# Designing a nanobody against UPF0102 protein EDF46_0786

The target is UPF0102 protein EDF46_0786 from Actinomycetes: MTEDRTHSSPDRGSSPDRGSRLELGAAGEEIAAEYLRECGYRVLARNWRCPEGEIDIVVADDDWVVVVEVKTRSSHAAGHPFESVTPTKLARLRRLTGAWARENPREGSRLRVDAVAVTVAGTAPPTVEHLENVA

The starting nanobody, numbered sequentially along the chain: QVQLQESGGGLVQAGGSLRLSCTYSGQVSSIRFLGWFRQAPGKERETVATIGVRGGFVQYADAVKGRFTISRDNAKDTVYLEMNSLKPEDTAVYYCASGREMGSIDFYSNWGQGTQVTVSS

Structure prediction before any mutation:
């Protein structure tokens, strides 16, 4: 469930560099999806929701169905790209993966959870880092 | 392990053209991205052009846009760099490399030995 976040006060004192009419998270998720297609996966779902939460991307190939958590950052210097993949988050991702599998049974496929970190910094080409089988 | 071998370098006059080839072998199924990189004397190695193994994510350095073209031949496990309108500033050792991630030279873990391109005025 996503709600409008217009309740935040606009920053009146410093004009942020703009450049970002680009919504960072949406841009990063699109880049992640394209990267996964380049890896040979087919995208089955994006922003899939159930009572337990939301899966960013679900992809598949002949052998795997992969639930993908996407983290988007605006600076590569912001430390380790996967610091937010905690045991609590992994447990949640496993529950979401189970929920997906119950609603979308796929004979012969194995299940996996991956994390993808996308960095979008100004006009530089984006970077994509990919950690397989995190859960 | 992936092995990469460059060829096609040489001496060419400014304004001329040259085509580099890079054949890759070994654990080819591990390759997701391929690229051409270059290092001029006294400078750090820099990205020239990159391409995904399935043809997506073609990117070029600003200095070579419109003059260089990266491409692949799936049947020959070969990646090419077509270089046109060459300038003396393009003089460098050119390297082919492969990796599993995109967007940074640091993600390329397998490298060829390089081929010299010299562009004379």
């Amino acid at each position: 469930m996503t709600e409008d976040r217009t309740h935040s006060s606009p920053d009146r004192g410093s004009s942020p560099d703009r450049g970002s009419r680009l919504e960072l998270g949406a841009a990063g998720e699109e880049i992640a999806a394209e990267y996964l297609r380049e890896c040979g996966y087919r995208v089955l779902a994006r922003n899939w929701r159930c009572p337990e939460g939301e899966i960013d991307i679900v992809v598949a190939d002949d052998d795997w169905v992969v639930v993908v958590e996407v983290k988007t950052r605006s600076s590569h210097a912001a430390g380790h790209p996967f610091e937010s993949v905690t045991p609590t988050k992994l447990a949640r991702l496993r529950r979401l993966t189970g929920a997906w599998a119950r609603e979308n049974p796929r004979e012969g496929s194995r299940l996996r959870v991956d994390a993808v970190a996308v960095t979008v910094a100004g006009t530089a080409p984006p970077t994509v880092e990919h950690l397989e089988n995190v859960a | 392990q992936v092995q990469l071998q460059e060829s096609g370098g040489g001496l060419v006059q400014a304004g001329g053209s040259l085509r580099l080839s890079c054949t890759y072998s070994g654990q080819v199924s591990s390759i997701r991205f391929l690229g051409w990189f270059r290092q001029a004397p006294g400078k750090e190695r820099e990205t020239v052009a990159t391409i995904g193994v399935r043809g997506g994510f073609v990117q070029y350095a600003d200095a070579v846009k419109g003059r260089f073209t990266i491409s692949r031949d799936n049947a020959k496990d070969t990646v090419y760099l077509e270089m046109n309108s060459l300038k003396p500033e393009d003089t460098a050792v050119y390297y082919c490399a492969s990796g599993r991630e995109m967007g940074s030279i640091d993600f390329y873990s397998n490298w060829g030995q390089g081929t010299q391109v010299t562009v004379s005025s």

All structures and binding effects here are computed, and none has been measured.

## Arg54Ala

Arg54Ala, in CDR2, is expected to reduce affinity sharply relative to the starting design. Arg54 lies against the target's Glu38 and Gly40, and its backbone hydrogen-bonds to Glu38. With alanine, no reliable binding pose emerges. Alanine has the same backbone, so the loss probably comes from the long side chain or its positive charge.

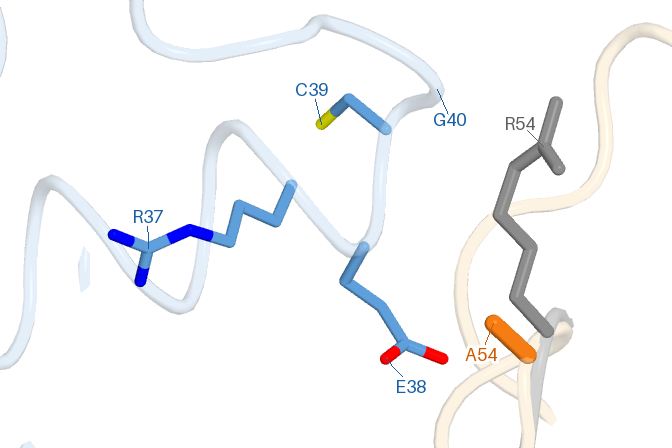
Arg54Ala near target Arg37, Glu38, Cys39 and Gly40, with the old side chain gray, the new one orange and the target's residues blue. Here and below, any dashes link polar atoms that lie close in one sampled model; the text goes by what most predictions agree on, which may be fewer bonds.

## Gly103Leu

A large drop in affinity is expected from Gly103Leu. This CDR3 glycine only grazes the target's Pro126 and Thr127, and the leucine variant cannot be placed with confidence. The loop may need glycine's flexibility or small size.

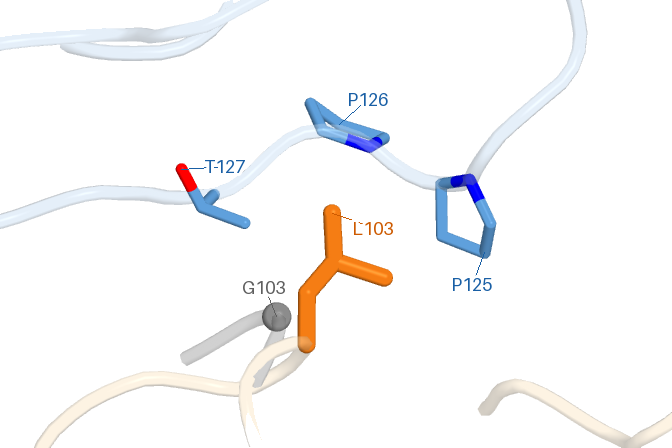
Gly103Leu laid onto the earlier pose, near target Pro125, Pro126 and Thr127.

## Gly56Arg

Gly56Arg, in CDR2, is expected to enhance affinity. Glycine offers a backbone hydrogen bond to the target's Glu38, whereas arginine forms a salt bridge with Glu34 on the same helix. A positive charge plausibly suits this acidic patch.

The pose also shifts. Binder residues 53 to 55 lose their backbone hydrogen bonds to Glu38, while binder Arg32 gains a bond to that residue's backbone. The binder's Phe33 now meets target Cys39, and its Phe57 meets target Val128. This design becomes the current lead.

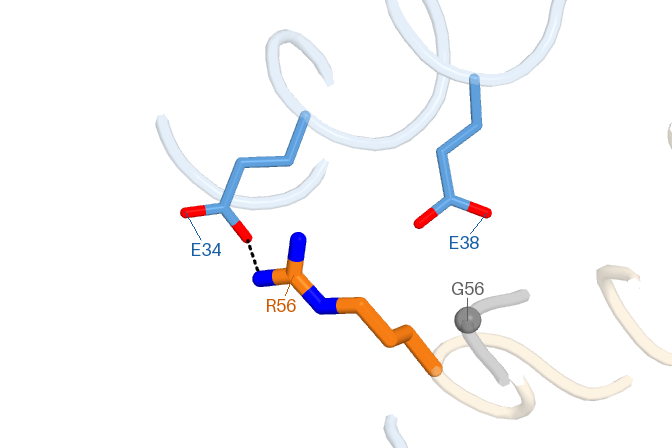
Gly56Arg near target Glu34 and Glu38, with the old binder laid onto the new pose.

## Gln59Met

Against the new lead, Gln59Met is expected to reduce affinity greatly. Gln59, in CDR2, brushes the target strand from Thr127 to Glu129. Methionine instead rests on target Pro126, with the nanobody in a different pose. Losing the polar amide may unsettle the original arrangement.

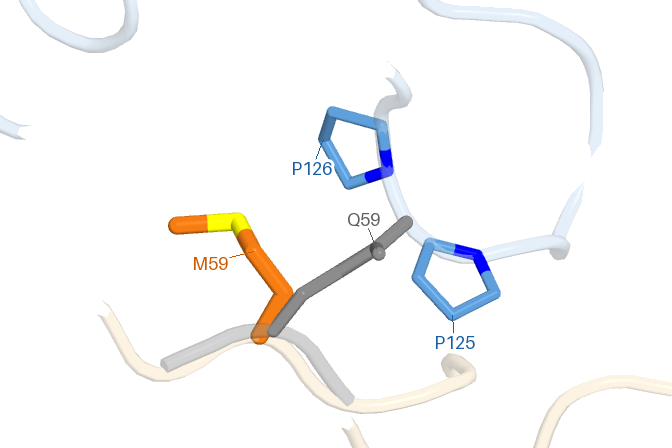
Gln59Met near target Pro125 and Pro126, with the old binder laid onto the new pose.

## Phe33Tyr

Phe33Tyr is expected to lower affinity substantially. This CDR1 ring sits against the target's Tyr35, Glu38 and Cys39. Tyrosine keeps the Tyr35 and Cys39 contacts and hydrogen-bonds to the Tyr35 backbone, but no longer leans on Glu38.

Elsewhere, binder Lys65 gains a salt bridge with target Glu129. However, binder Arg100 loses its bridge to target Glu132, and binder Glu101 pulls away from target His130 and Glu132. Accommodating the hydroxyl may come at the expense of CDR3's grip.

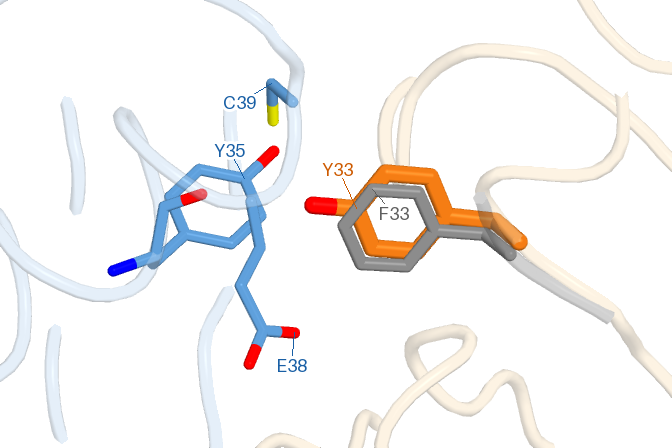
Phe33Tyr beside target Tyr35, Glu38 and Cys39.

## Gln59Val

Expected affinity falls steeply with Gln59Val. The light contact with the target strand gives way to packing against target Pro125 and Pro126, again in a different pose. As with methionine, new hydrophobic contact does not seem to make up for the rearrangement.

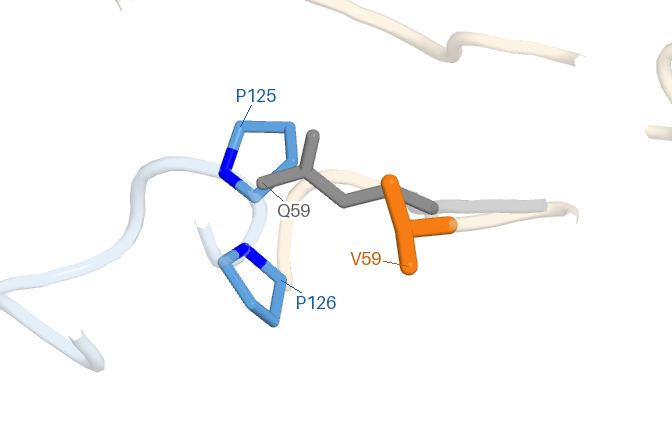
Gln59Val near target Pro125 and Pro126, with the old binder laid onto the new pose.

## Ser104Arg

Ser104Arg is expected to leave affinity about the same. Neither side chain makes lasting contact with the target from this CDR3 position, and changes elsewhere may cancel out. Among them, binder Val53 and Arg54 regain backbone hydrogen bonds to target Glu38, while binder Arg32 loses its bond to Glu38 and binder Val58 its bond to target Pro126. The current lead keeps serine.

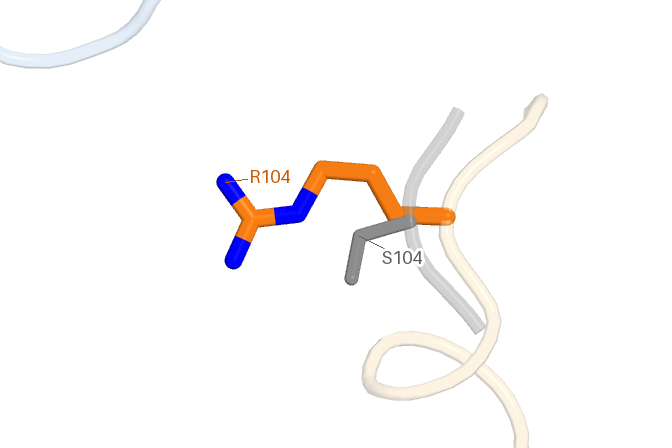
Ser104Arg, with the old binder laid onto the new pose and no target residue close enough to draw.

## Arg56Tyr

Arg56Tyr is expected to reduce affinity. The salt bridge to target Glu34 disappears, and tyrosine instead lies along target Arg37 and Glu38, bonding to the latter through its backbone. The pose shifts, restoring some CDR2 hydrogen bonds but costing binder Arg32 and Phe33 their contacts with target Cys39. This suggests that arginine's charge matters more than bulk alone.

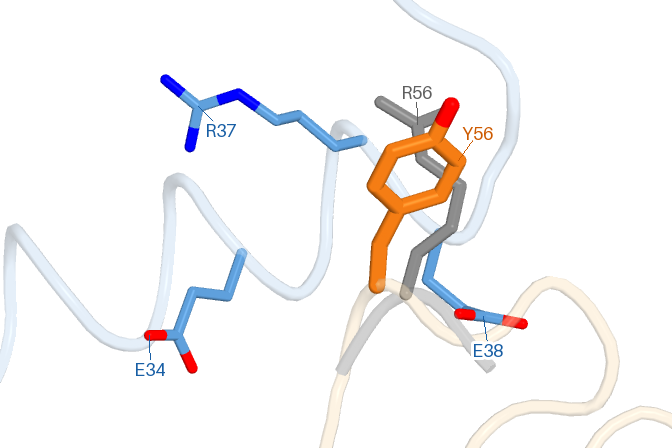
Arg56Tyr near target Glu34, Arg37 and Glu38, with the old binder laid onto the new pose.

## Gly55Val

With Gly55Val, affinity is expected to drop markedly. Gly55 has only a glancing contact with target Pro125, yet valine leaves the complex without a dependable pose. A branched side chain may crowd the interface or strain the CDR2 turn.

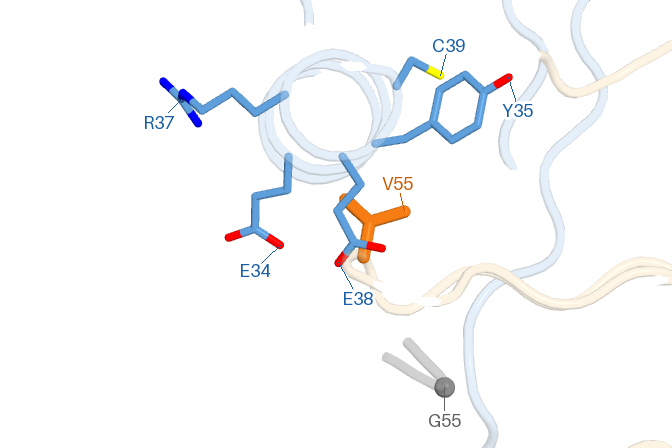
Gly55Val laid onto the earlier pose, near target Glu34, Tyr35, Arg37, Glu38 and Cys39.

## Val58Ile

Val58Ile is expected to weaken affinity. Val58, in CDR2, nestles against target Pro125 and forms backbone-to-backbone hydrogen bonds with target Pro126 and Val128, much as neighboring strands pair in a sheet. Isoleucine only skims Pro126 and Thr127. One extra carbon may be enough to hold the backbones apart.

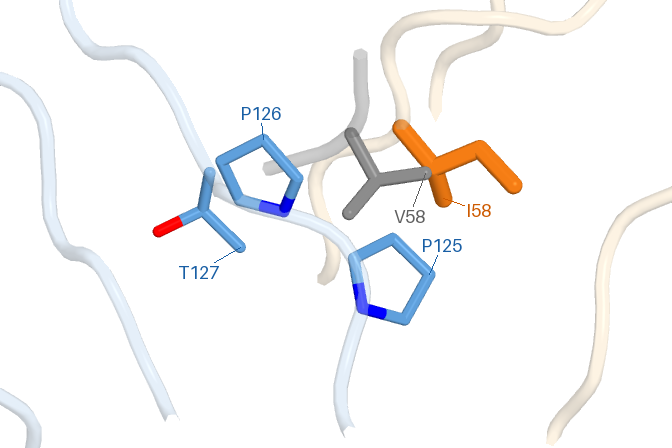
Val58Ile beside target Pro125, Pro126 and Thr127.

## Phe33His

A major loss of affinity is expected for Phe33His, which yields no trustworthy pose. Histidine is smaller and more polar than phenylalanine, and probably fits the surface formed by target Tyr35, Glu38 and Cys39 less well.

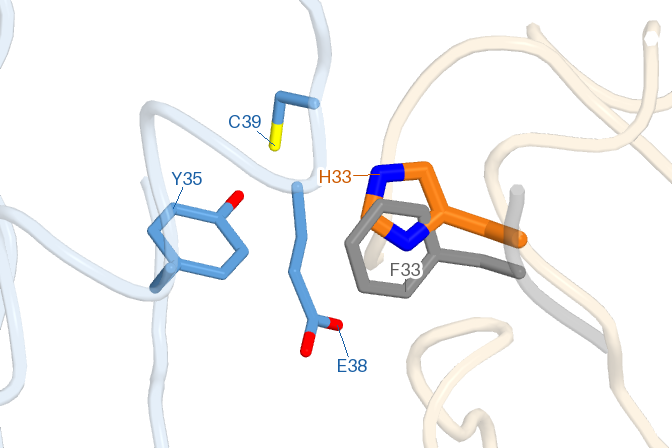
Phe33His beside target Tyr35, Glu38 and Cys39.

## Val58Arg

Val58Arg is expected to reduce affinity severely. The nanobody adopts another pose, in which arginine makes only faint contact with target Glu34 and valine's backbone pairing is gone. Both replacements tried here are larger than valine, which suggests that space is tight.

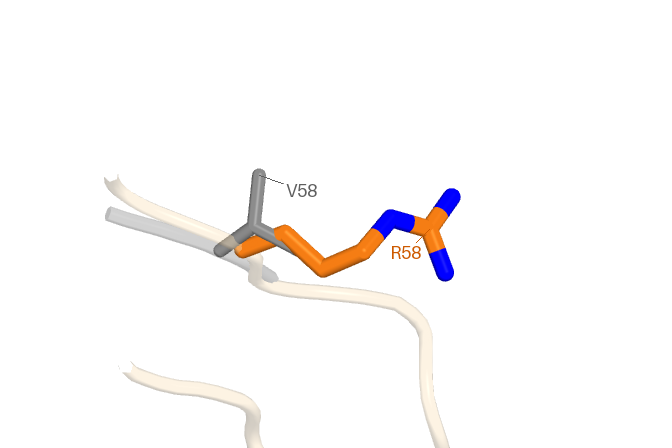
Val58Arg, with the old binder laid onto the new pose and no target residue close enough to draw.

## Phe33Trp

Phe33Trp is also expected to cut affinity sharply, and its placement on the target is uncertain. The double ring may be too big for the site by target Tyr35 and Cys39. Taken with tyrosine and histidine, this points to a need for phenylalanine's particular size and nonpolar character.

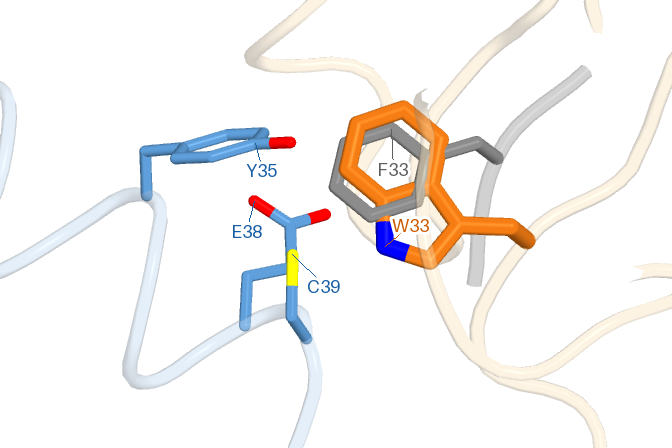
Phe33Trp beside target Tyr35, Glu38 and Cys39.

## Gly103Arg

Gly103Arg is expected to bring a steep decline in affinity. In the current lead, Gly103 just reaches target His130, while the arginine variant has no convincing pose. Charged and hydrophobic replacements fare alike, so bulk or lost flexibility is the likelier cause.

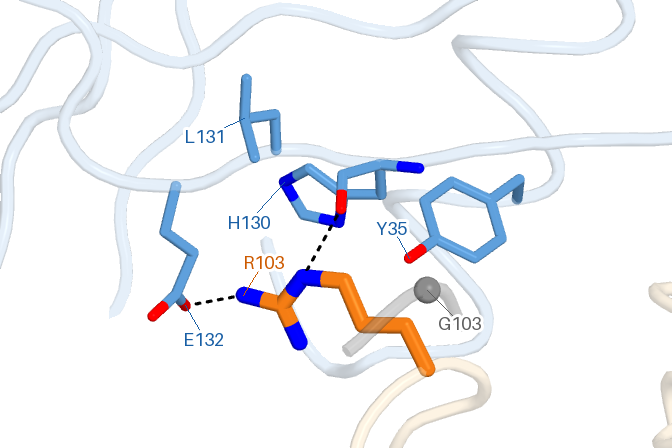
Gly103Arg near target Tyr35, His130, Leu131 and Glu132.

## Arg32Tyr

Affinity is expected to fall considerably with Arg32Tyr. From CDR1, Arg32 hydrogen-bonds to the backbone of target Glu38 and lies against Cys39. With tyrosine, no clear binding mode is found. A helix's C-terminal end, like this one, exposes carbonyl groups that favor a positive hydrogen-bond donor, which may explain the preference.

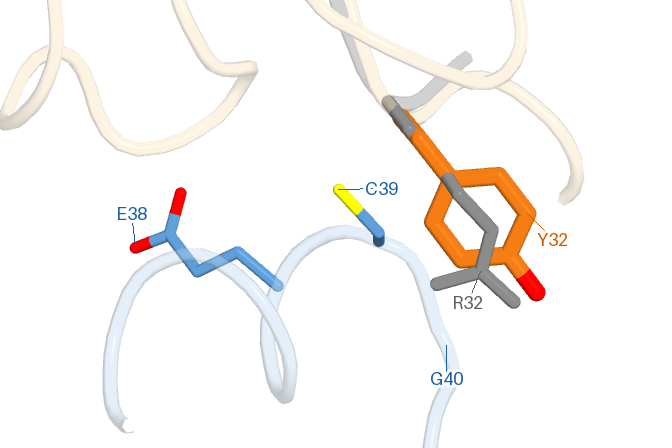
Arg32Tyr beside target Glu38, Cys39 and Gly40.

## Gln59Ala

Gln59Ala is expected to reduce affinity, though less than methionine or valine. Alanine leaves the target strand and lightly meets Pro125 and Pro126. The pose shifts, and binder Arg32 and Phe33 lose contact with target Cys39. All three nonpolar replacements move the nanobody, so glutamine may help position it, although its sparse contacts do not show how.

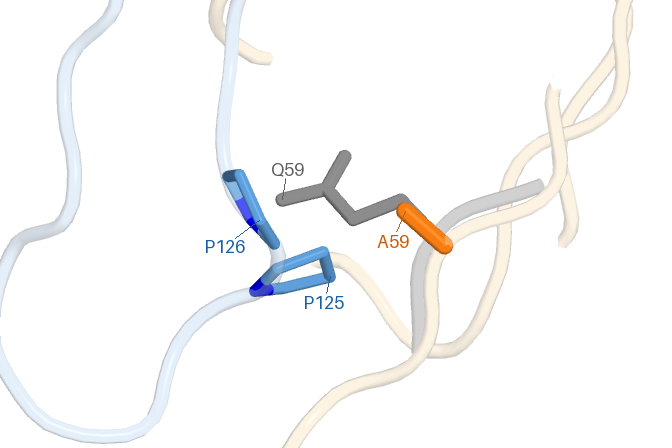
Gln59Ala near target Pro125 and Pro126, with the old binder laid onto the new pose.

## Met102Ile

Met102Ile, in CDR3, is expected to enhance affinity. Like methionine, isoleucine sits against target Tyr35 and Val128 and hydrogen-bonds to Tyr35 through its backbone. Next door, binder Glu101 loses its contacts with target Cys39 and Tyr41. The contacts therefore do not explain the gain, though a stiffer, branched side chain may fit this hydrophobic spot better. This design becomes the current lead.

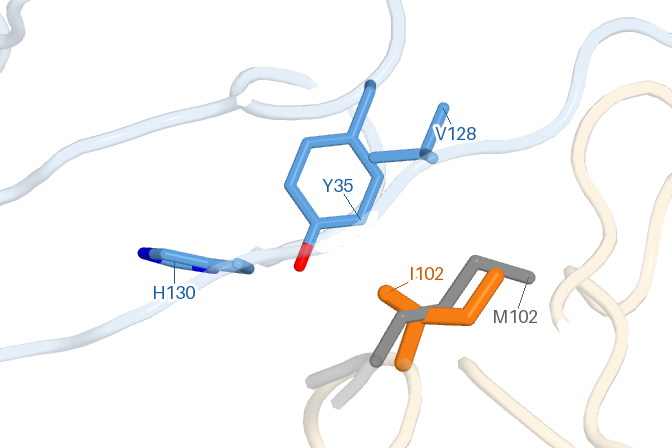
Met102Ile beside target Tyr35, Val128 and His130.

## The final design: Gly56Arg + Met102Ile

The best design overall carries Gly56Arg + Met102Ile. It is expected to bind far more strongly than the starting nanobody, and its interface is predicted with confidence.

Its sequence: QVQLQESGGGLVQAGGSLRLSCTYSGQVSSIRFLGWFRQAPGKERETVATIGVRGRFVQYADAVKGRFTISRDNAKDTVYLEMNSLKPEDTAVYYCASGREIGSIDFYSNWGQGTQVTVSS

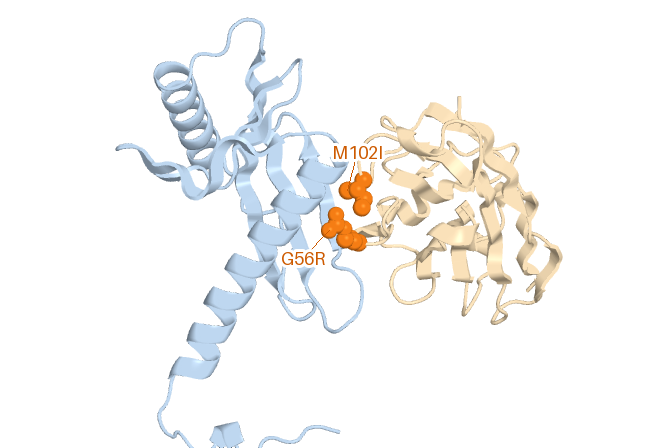
The whole final complex, with the target pale blue, the binder pale orange and the side chains that differ from the start as orange spheres.

## What this target wants from a binder

The predictions favor a binder that spans the target's Ile31 to Cys39 helix and its Pro125 to Glu132 loop and strand. Along the helix, they favor arginines: binder Arg56 forms salt bridges with target Glu34 and Glu38 in the final design, Arg54 rests on Glu38, and Arg32 bonds to its backbone.

Hydrophobic side chains fill the middle. Phenylalanine is preferred at binder position 33, and isoleucine over methionine at 102, both against target Tyr35. Along the strand, a compact valine at 58 preserves backbone pairing. Binder Phe57 bridges helix and strand, while Arg100, Glu101 and Phe107 engage target Glu132, though none of these four was varied.

The predictions argue against bulky replacements for Gly55, Gly103 or Val58, other rings at 33, nonpolar residues in place of Gln59, and removing the interface arginines. At this interface, even a residue with little direct contact can be hard to replace.